# Tuning a minibinder against RaiA, side chain by side chain

The target was RaiA, a ribosome-associated translation inhibitor from Candidatus Doudnabacteria. The site was a mostly helical surface with adjoining loops, approached by a 92-residue minibinder. All structures and binding effects described here were computed, not measured.

Target sequence: MKIAIKGTNLQLTSSIKQYVEEKVGNLDKYLKHVIEAKVELEKDRHHHTGDVMRAEVMLVLGSKILRADASSEDIFASVDLVIPKLKEQISKFKDKRETLKRRGARSAKKKF

Starting binder: MTVEDILRLARDLADASGNPDAAQEVLDMVRDFVDSGDYSNEGIRSLRRRLYRFAFYFDQRNAGSENADEAERLAERVEEIARALRELLPDQ

In silico complex, binder last:
């Protein structure tokens, strides 16, 4: 899959790029035909302290988007927190797609 | 790749680095991991995250300084250790 990373109030060094590319790239194991993963890494300048590091990942599947975000005090931790959220959405998306395939086959849809 | 190989990479980093304090912090992280005996997947993933975080912070701290090139080289060596640790994980 193609991975596009954007930093807001945070410099994208090689280490965070490698970490994101590995963690998000591994999602290919769970879902085929992801066109692009759009990743935003942001330091919130309005929070006083605490969970100021936000990671957001959007998986683009043509007309569908699966999206999750997480915040913590550490951007690497935020990336880690996003991954299981996306895996859960992938699982639900795949289950729904399989159910619709069964219903479609039984319904014997007409071409008109 | 073994846990002893990982420790050797960290020692080589400490021996070769022009920034001995930073290299010692990395070596201490790796040595503490080795001495802990916790070679679980979560233990390995935790150390990898700490190493990537260290490299990121070190790069950020030295960006725009006269030491930026040296900091980048140290960060690359630390990332190499983190990548080597990946070899100890199953395909997940």
């Amino acid at each position: 899959m193609k991975i596009a990373i954007k930093g807001t109030n945070l410099q994208l060094t090689s280490s965070i790029k490698q970490y994101v590319e590995e963690k998000v790239g591994n999602l290919d194991k769970y879902l085929k035909h992801v066109i692009e993963a759009k990743v935003e890494l942001e330091k919130d300048r309005h929070h006083h302290t605490g969970d100021v590091m936000r990671a957001e990942v959007m998986l683009v599947l043509g007309s569908k988007i699966l999206r999750a975000d997480a915040s913590s005090e550490d951007i690497f931790a935020s990336v880690d927190l996003v991954i299981p959220k996306l895996k859960e959405q992938i699982s639900k998306f795949k289950d729904k797609r399989e159910t619709l395939k069964r219903r479609g086959a039984r319904s014997a849809k007409k071409k008109f | 790749m073994t846990v002893e190989d990982i420790l050797r990479l960290a020692r080589d980093l400490a021996d070769a680095s022009g920034n001995p304090d930073a290299a010692q912090e990395v070596l201490d992280m790796v040595r503490d991991f080795v001495d802990s005996g916790d070679y679980s997947n979560e233990g390995i993933r935790s150390l990898r995250r700490r190493l990537y975080r260290f490299a990121f912070y070190f790069d950020q701290r030295n960006a725009g300084s006269e030491n930026a090139d040296e900091a980048e080289r140290l960060a690359e060596r630390v990332e190499e250790i983190a990548r080597a640790l990946r070899e100890l994980l199953p395909d997940q």

In the starting model, binder helix 3 lay across target Y19 and F76, while helix 4 met target S14, S15 and Q18. Each mutant was compared with the parent sequence, meaning the best design up to that point.

## 1. R49L+R53I+A55Y+E79L

Binder R49 and R53 packed on target F76 and formed salt bridges with D80 and D74, respectively. Binder A55 grazed target S15, and E79 hydrogen-bonded to target S14, S15 and Q18. Introducing the four changes was predicted to lower affinity sharply. No reliable pose emerged, perhaps because hydrophobic side chains left those polar target groups without partners.

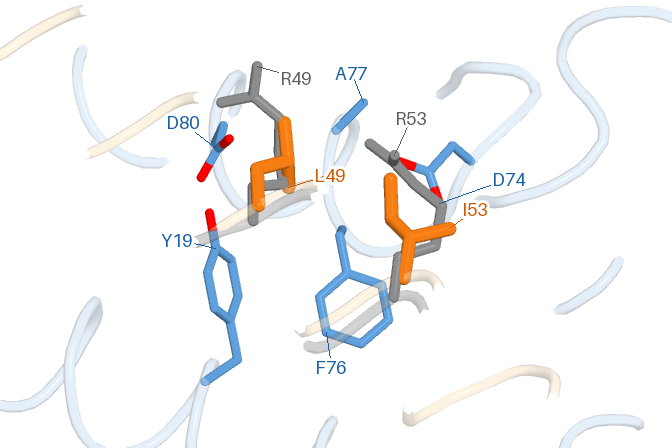
R49L+R53I overlaid on the parent's pose near target Y19, D74, F76 and D80, with old side chains gray, new ones orange and target residues blue. Each close-up shows one of several predicted models, with close polar atoms joined by dashes; the text counts only contacts that most of the models share.

## 2. R49Y+Y52W+E79Y

Binder R49 and Y52 both rested on target Y19 and F76, and E79 bonded around target S15. Introducing these aromatics decreased predicted affinity. The binder could not be placed with confidence; added bulk or lost charge could have been responsible.

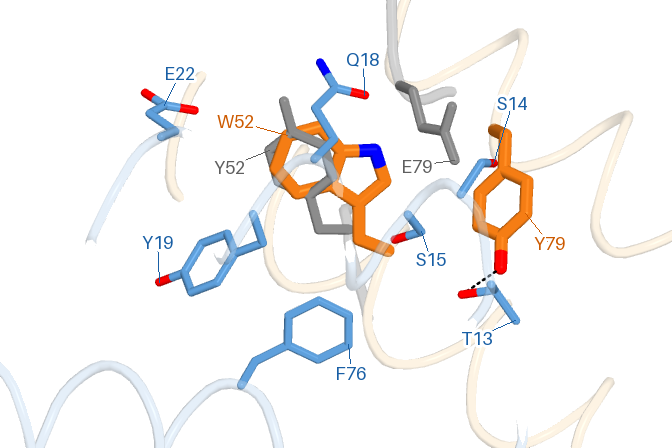
Y52W+E79Y near target S14, S15, Q18, Y19 and F76.

## 3. F56H

Binder F56 packed against target L10, T13, I16 and F76. With histidine engineered in, the target was expected to find the binder a much tighter partner. H56 kept all that packing except L10 and hydrogen-bonded to target T13, although a backbone bond to target S15 and binder Q60's bond to target Q11 disappeared. A ring that can both pack and hydrogen-bond probably suited this partly polar spot. The mutant became the parent sequence.

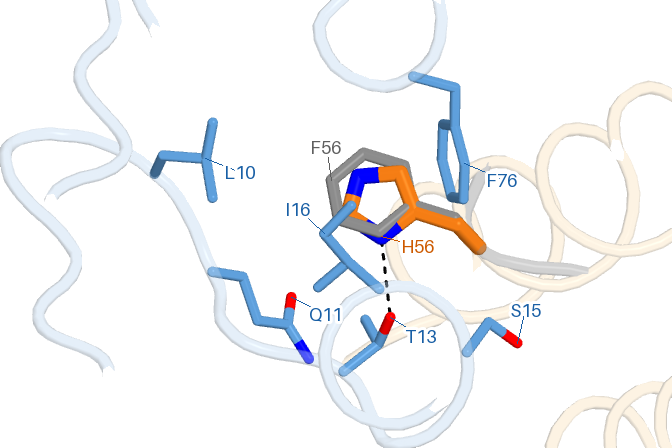
F56H beside target T13, I16 and F76.

## 4. Q60I

Binder Q60 now only brushed target Q11. Introducing Q60I was predicted to raise affinity. Isoleucine packed on target Q11 and T13, apparently covering the loop better than a glutamine that had lost its hydrogen bond. The change was kept.

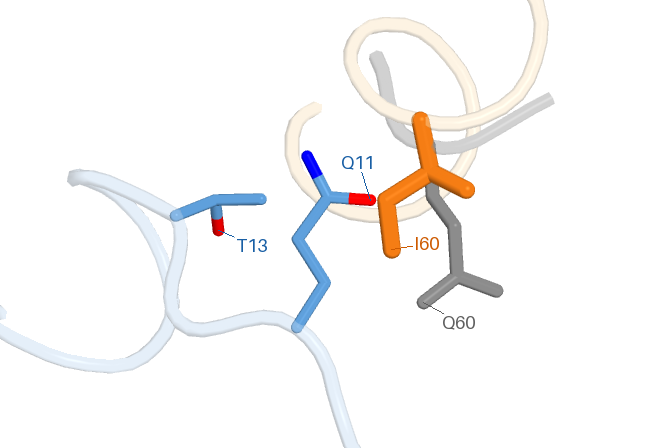
Q60I beside target Q11 and T13.

## 5. E42A+R48M+R50K+R61A

Of these binder residues, only R48 steadily touched the target, through a salt bridge to E22. The four changes left predicted affinity about the same, and were not kept. M48 packed on target E22 while binder R45 took over the salt bridge, which may have compensated.

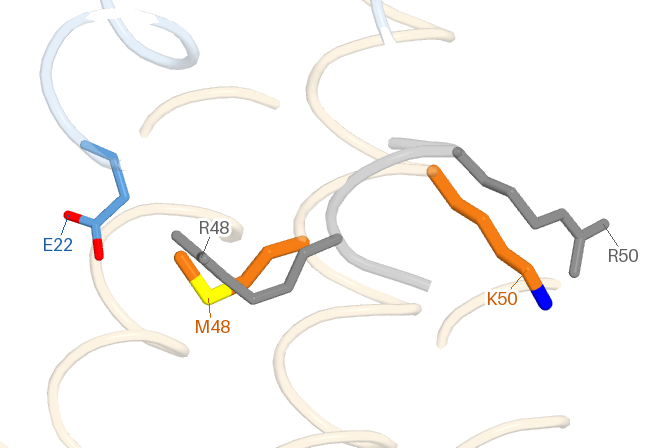
R48M+R50K, shown with target E22.

## 6. R49G

Binder R49 lay on target Y19 and F76 and paired with D80. With glycine there, the target was expected to find a looser partner. G49 scarcely reached target Y19, and new packing of binder Y57 on target F76 did not make up the difference. Arginine probably contributed both its long stem and its charge, though glycine may also have weakened the helix.

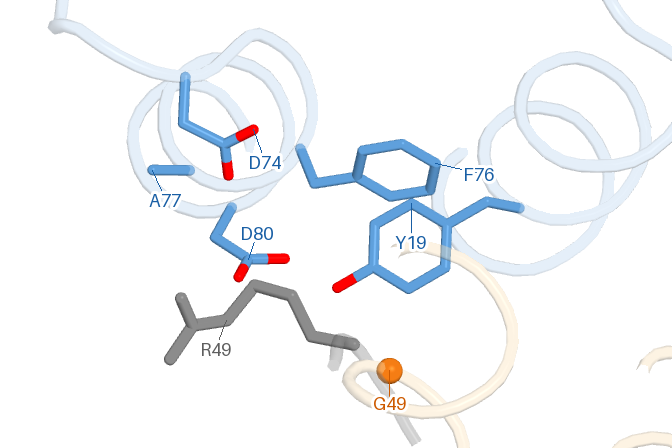
R49G near target Y19, F76 and D80.

## 7. Y39R+R50K+A75V

None of these binder residues had a lasting target contact. Introducing the three changes raised modelled affinity, and all were carried forward. V75 lightly touched target S14 and S15, and binder D59 regained its packing on target T13. These small shifts did not clearly explain the gain or single out one change.

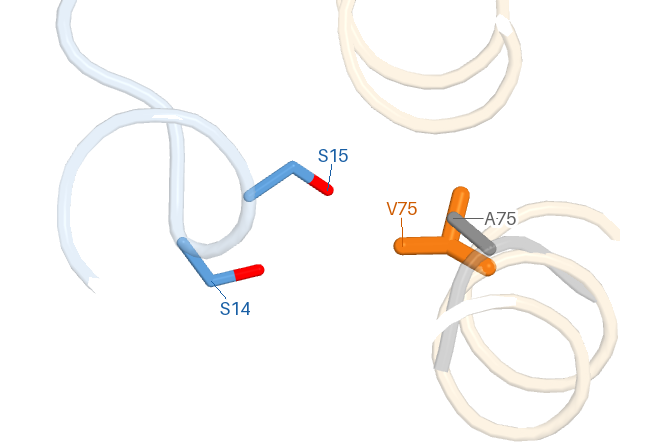
A75V near target S14 and S15.

## 8. N62G

Binder N62, in helix 3, made no steady contact with the target. Introducing N62G greatly decreased predicted affinity. Glycine made none either, but binder I60 lost its packing on target T13, and binder E79 and R83 lost their bonds to target Q18. A more flexible backbone may have unsettled the helices presenting those side chains.

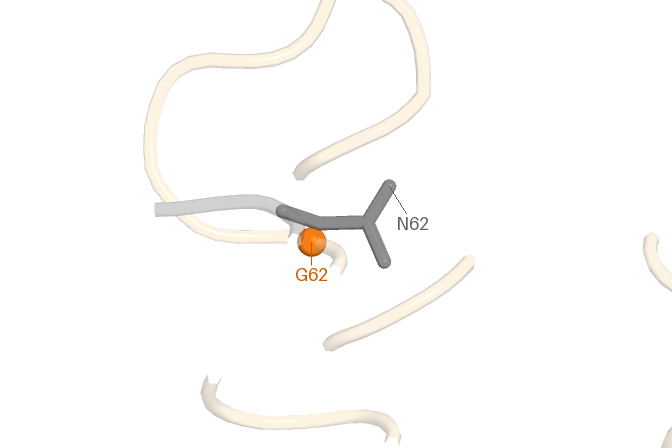
N62G, with no target residue close enough to draw.

## 9. R45W

Binder R45 had no persistent partner on the target. With tryptophan engineered in, the target was expected to find an essentially unchanged partner. W45 packed on target Y19, E22 and K23, but extra contact alone brought no evident benefit, and the parent sequence stayed.

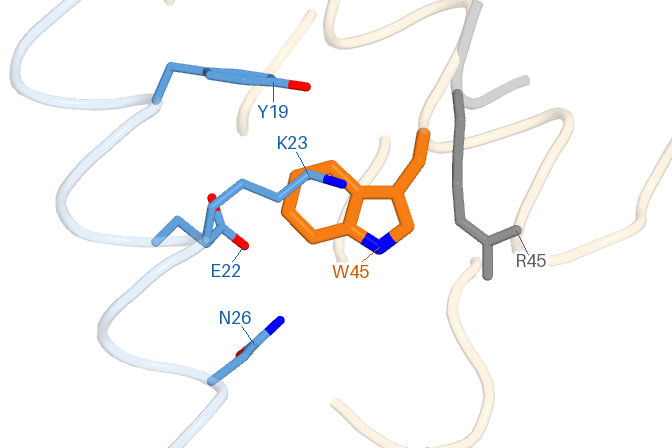
R45W beside target Y19, E22, K23 and N26.

## 10. E66P

Binder E66 sat in a loop, clear of the target. Introducing E66P was predicted to keep affinity about level. Proline also made no steady contact, and the loop presumably accommodated its rigidity. It was not adopted.

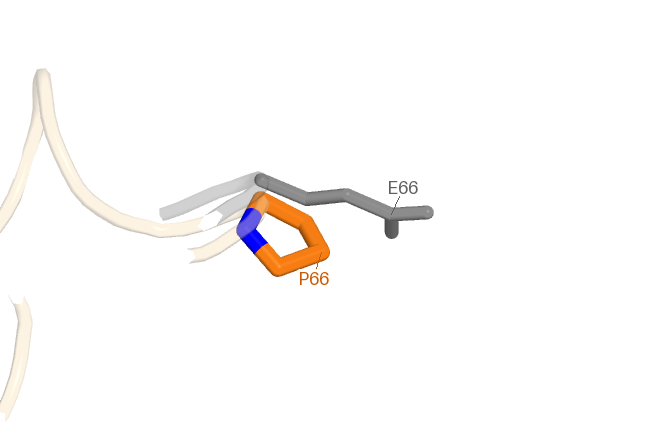
E66P, with no target residue within drawing range.

## 11. N19L+Q24R+R45W+R48K

Binder N19, Q24 and R45 lacked steady target contacts, while R48 paired with target E22. Introducing this set increased predicted affinity, making it the parent sequence. K48 preserved the salt bridge, W45 covered target Y19, E22, K23 and N26, and binder Y52 gained packing and a hydrogen bond with target E22. Since R45W alone had been neutral, the gain probably came from the other changes or their combination with it.

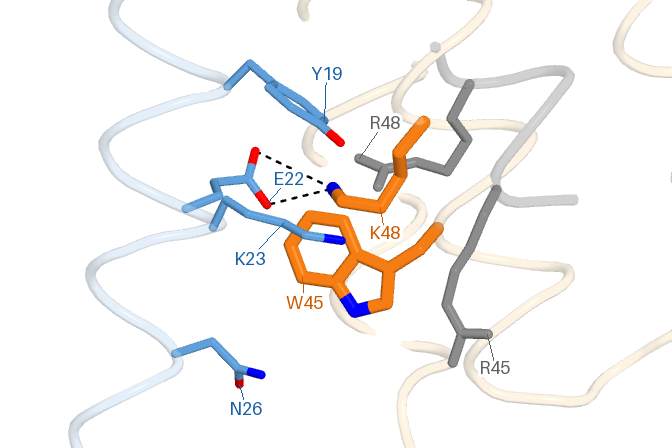
R45W+R48K beside target Y19, E22, K23 and N26.

## 12. R49L+Y52V+R53F+E79L

Binder R49, Y52 and R53 surrounded target F76 and bonded to D80, E22 and D74, respectively; binder E79 held target S14, S15 and Q18. Given these four changes, the target was expected to find a far looser partner. There was no dependable pose. Stripping polar groups while shrinking the central tyrosine plausibly removed too much at once.

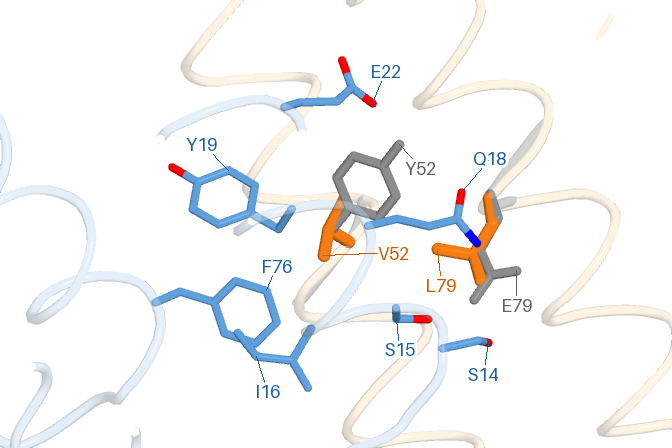
Y52V+E79L overlaid on the parent's pose near target S15, Q18, Y19, E22 and F76.

## 13. K48L+H56A+E79V+A82F

Binder K48, H56 and E79 bonded to target E22, T13 and the S15 region, respectively, and A82 skimmed target E22. Introducing these changes was predicted to lower affinity steeply. The pose became uncertain, possibly through the loss of polar anchors right across the site.

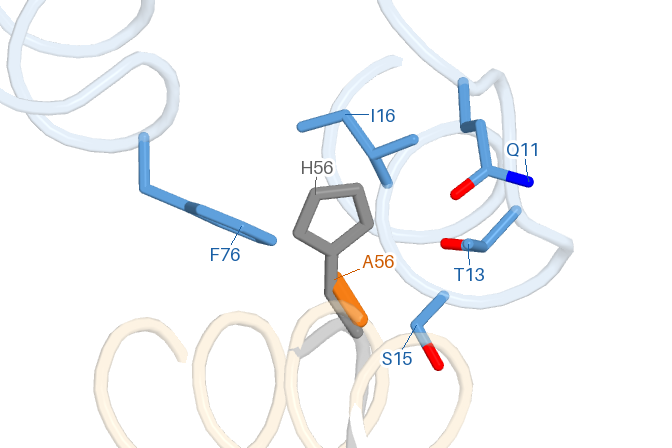
H56A overlaid on the parent's pose near target T13, I16 and F76.

## 14. E79D

Binder E79 hydrogen-bonded to target S14, S15 and Q18, including the S15 backbone. Introducing E79D left predicted affinity largely unchanged. Aspartate lost the backbone bond but still bonded to all three residues, and binder Q92 gained packing on target K29. The carboxylate seemed to matter more than its reach. The parent sequence kept glutamate.

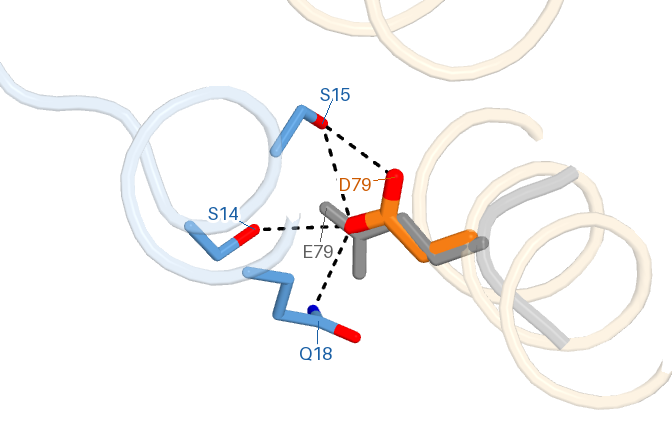
E79D beside target S14, S15 and Q18.

## 15. A82G

Binder A82 only just reached target E22. With glycine in its place, the target was expected to find much the same partner. G82 remained a marginal contact, suggesting the methyl group contributed little. The change was not retained.

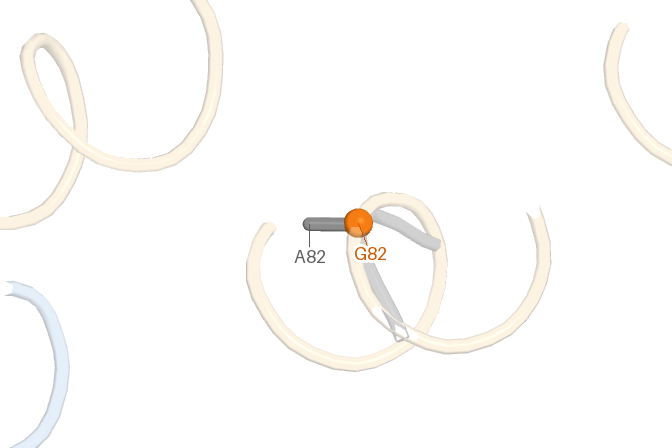
A82G, with no target residue near enough to show.

## 16. K48L+A55Y+E79Q+R83T

Binder K48 paired with target E22, A55 grazed target S15, and E79 and R83 both bonded to target Q18. Introducing the four changes was predicted to lower affinity greatly. No convincing pose formed. Lost charges or crowding by binder Y55 could explain this, but the effects could not be separated.

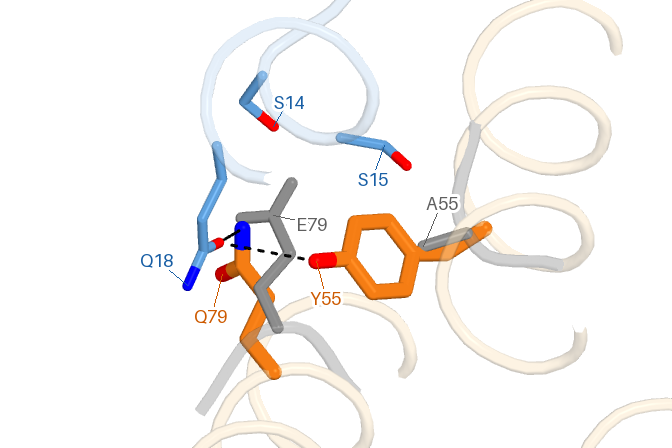
E79Q+A55Y near target S14, S15 and Q18.

## 17. D59N+R83Q+D91E+Q92S

Binder D59 packed on target T13, R83 bonded to target Q18, D91 formed a salt bridge with target K29, and Q92 brushed target N26 and K29. These changes left computed affinity about the same and were set aside. Q83 still bonded to target Q18, E91 traded the salt bridge for a backbone hydrogen bond, and N59 and S92 made only faint contact. These peripheral positions appeared forgiving.

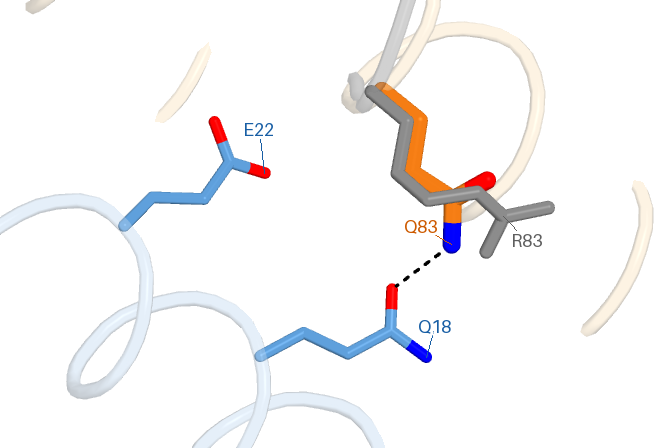
R83Q near target Q18 and E22.

## 18. Y52K+R53K+Y57A+D91E

Binder Y52 spanned target S15, Q18, Y19, E22 and F76; binder R53 and Y57 bonded to target D74, and D91 to target K29. With these changes engineered in, the target was expected to find a much looser partner. The complex could not be modelled reliably. D91E had been tolerated in the previous mutant, so suspicion fell on the helix 3 changes, which removed two aromatic rings and a guanidinium group.

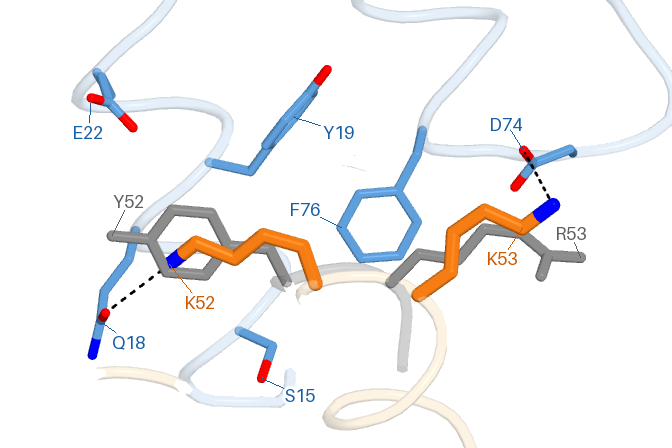
Y52K+R53K near target Y19, E22, D74 and F76.

## 19. R83L

Binder R83 hydrogen-bonded to target Q18. Introducing R83L was predicted to keep affinity roughly as it was. Leucine packed on target E22 instead, suggesting the bond was replaceable. The parent sequence was retained.

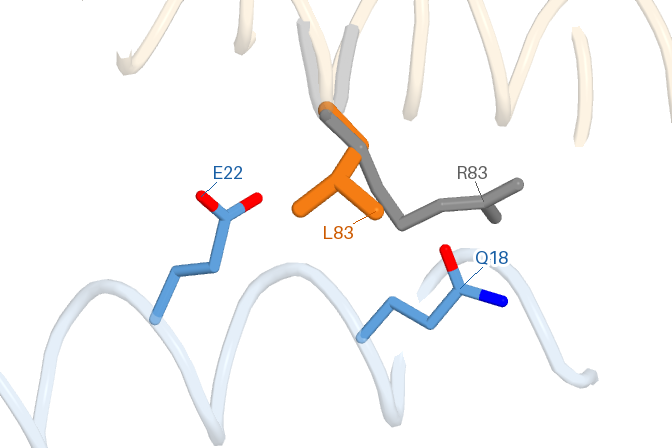
R83L near target Q18 and E22.

## The best design and what the target wants

Mutant 11 was the best overall, carrying N19L+Q24R+Y39R+R45W+R48K+R50K+F56H+Q60I+A75V. Its modelled interface was confident, and its predicted binding was far better than the starting binder's.

Final binder: MTVEDILRLARDLADASGLPDAAREVLDMVRDFVDSGDRSNEGIWSLKRKLYRFAHYFDIRNAGSENADEAERLVERVEEIARALRELLPDQ

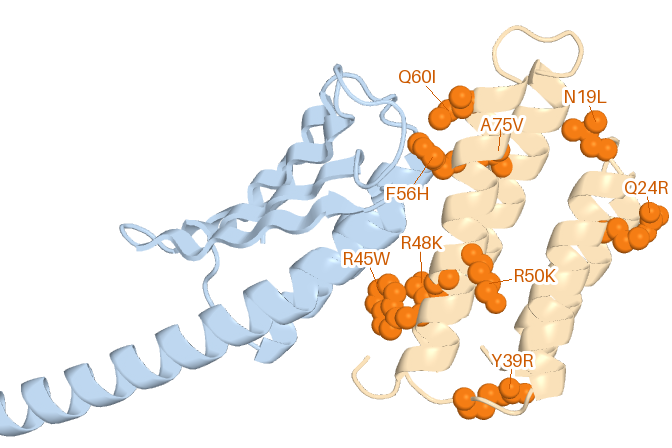
The whole final complex, with the target pale blue, the binder pale orange and side chains that differ from the start as orange spheres.

The predictions favored side chains that combined packing with a polar bond, mostly on binder helix 3. The clearest single-change support was for histidine at 56 against target T13, I16 and F76, isoleucine at 60 over target Q11 and T13, and arginine at 49 across target Y19 and F76 to D80.

Grouped changes suggested, less firmly, keeping binder Y52 on the aromatic patch, R53 and Y57 beside target D74, and a positive charge near target E22, with W45 alongside. Binder position 79 accepted either acidic residue facing target S14, S15 and Q18, whereas positions 66, 82 and 83 tolerated quite different chemistry.

The predictions argued against glycine at binder positions 49 and 62, and against replacing several polar anchors with hydrophobic residues at once.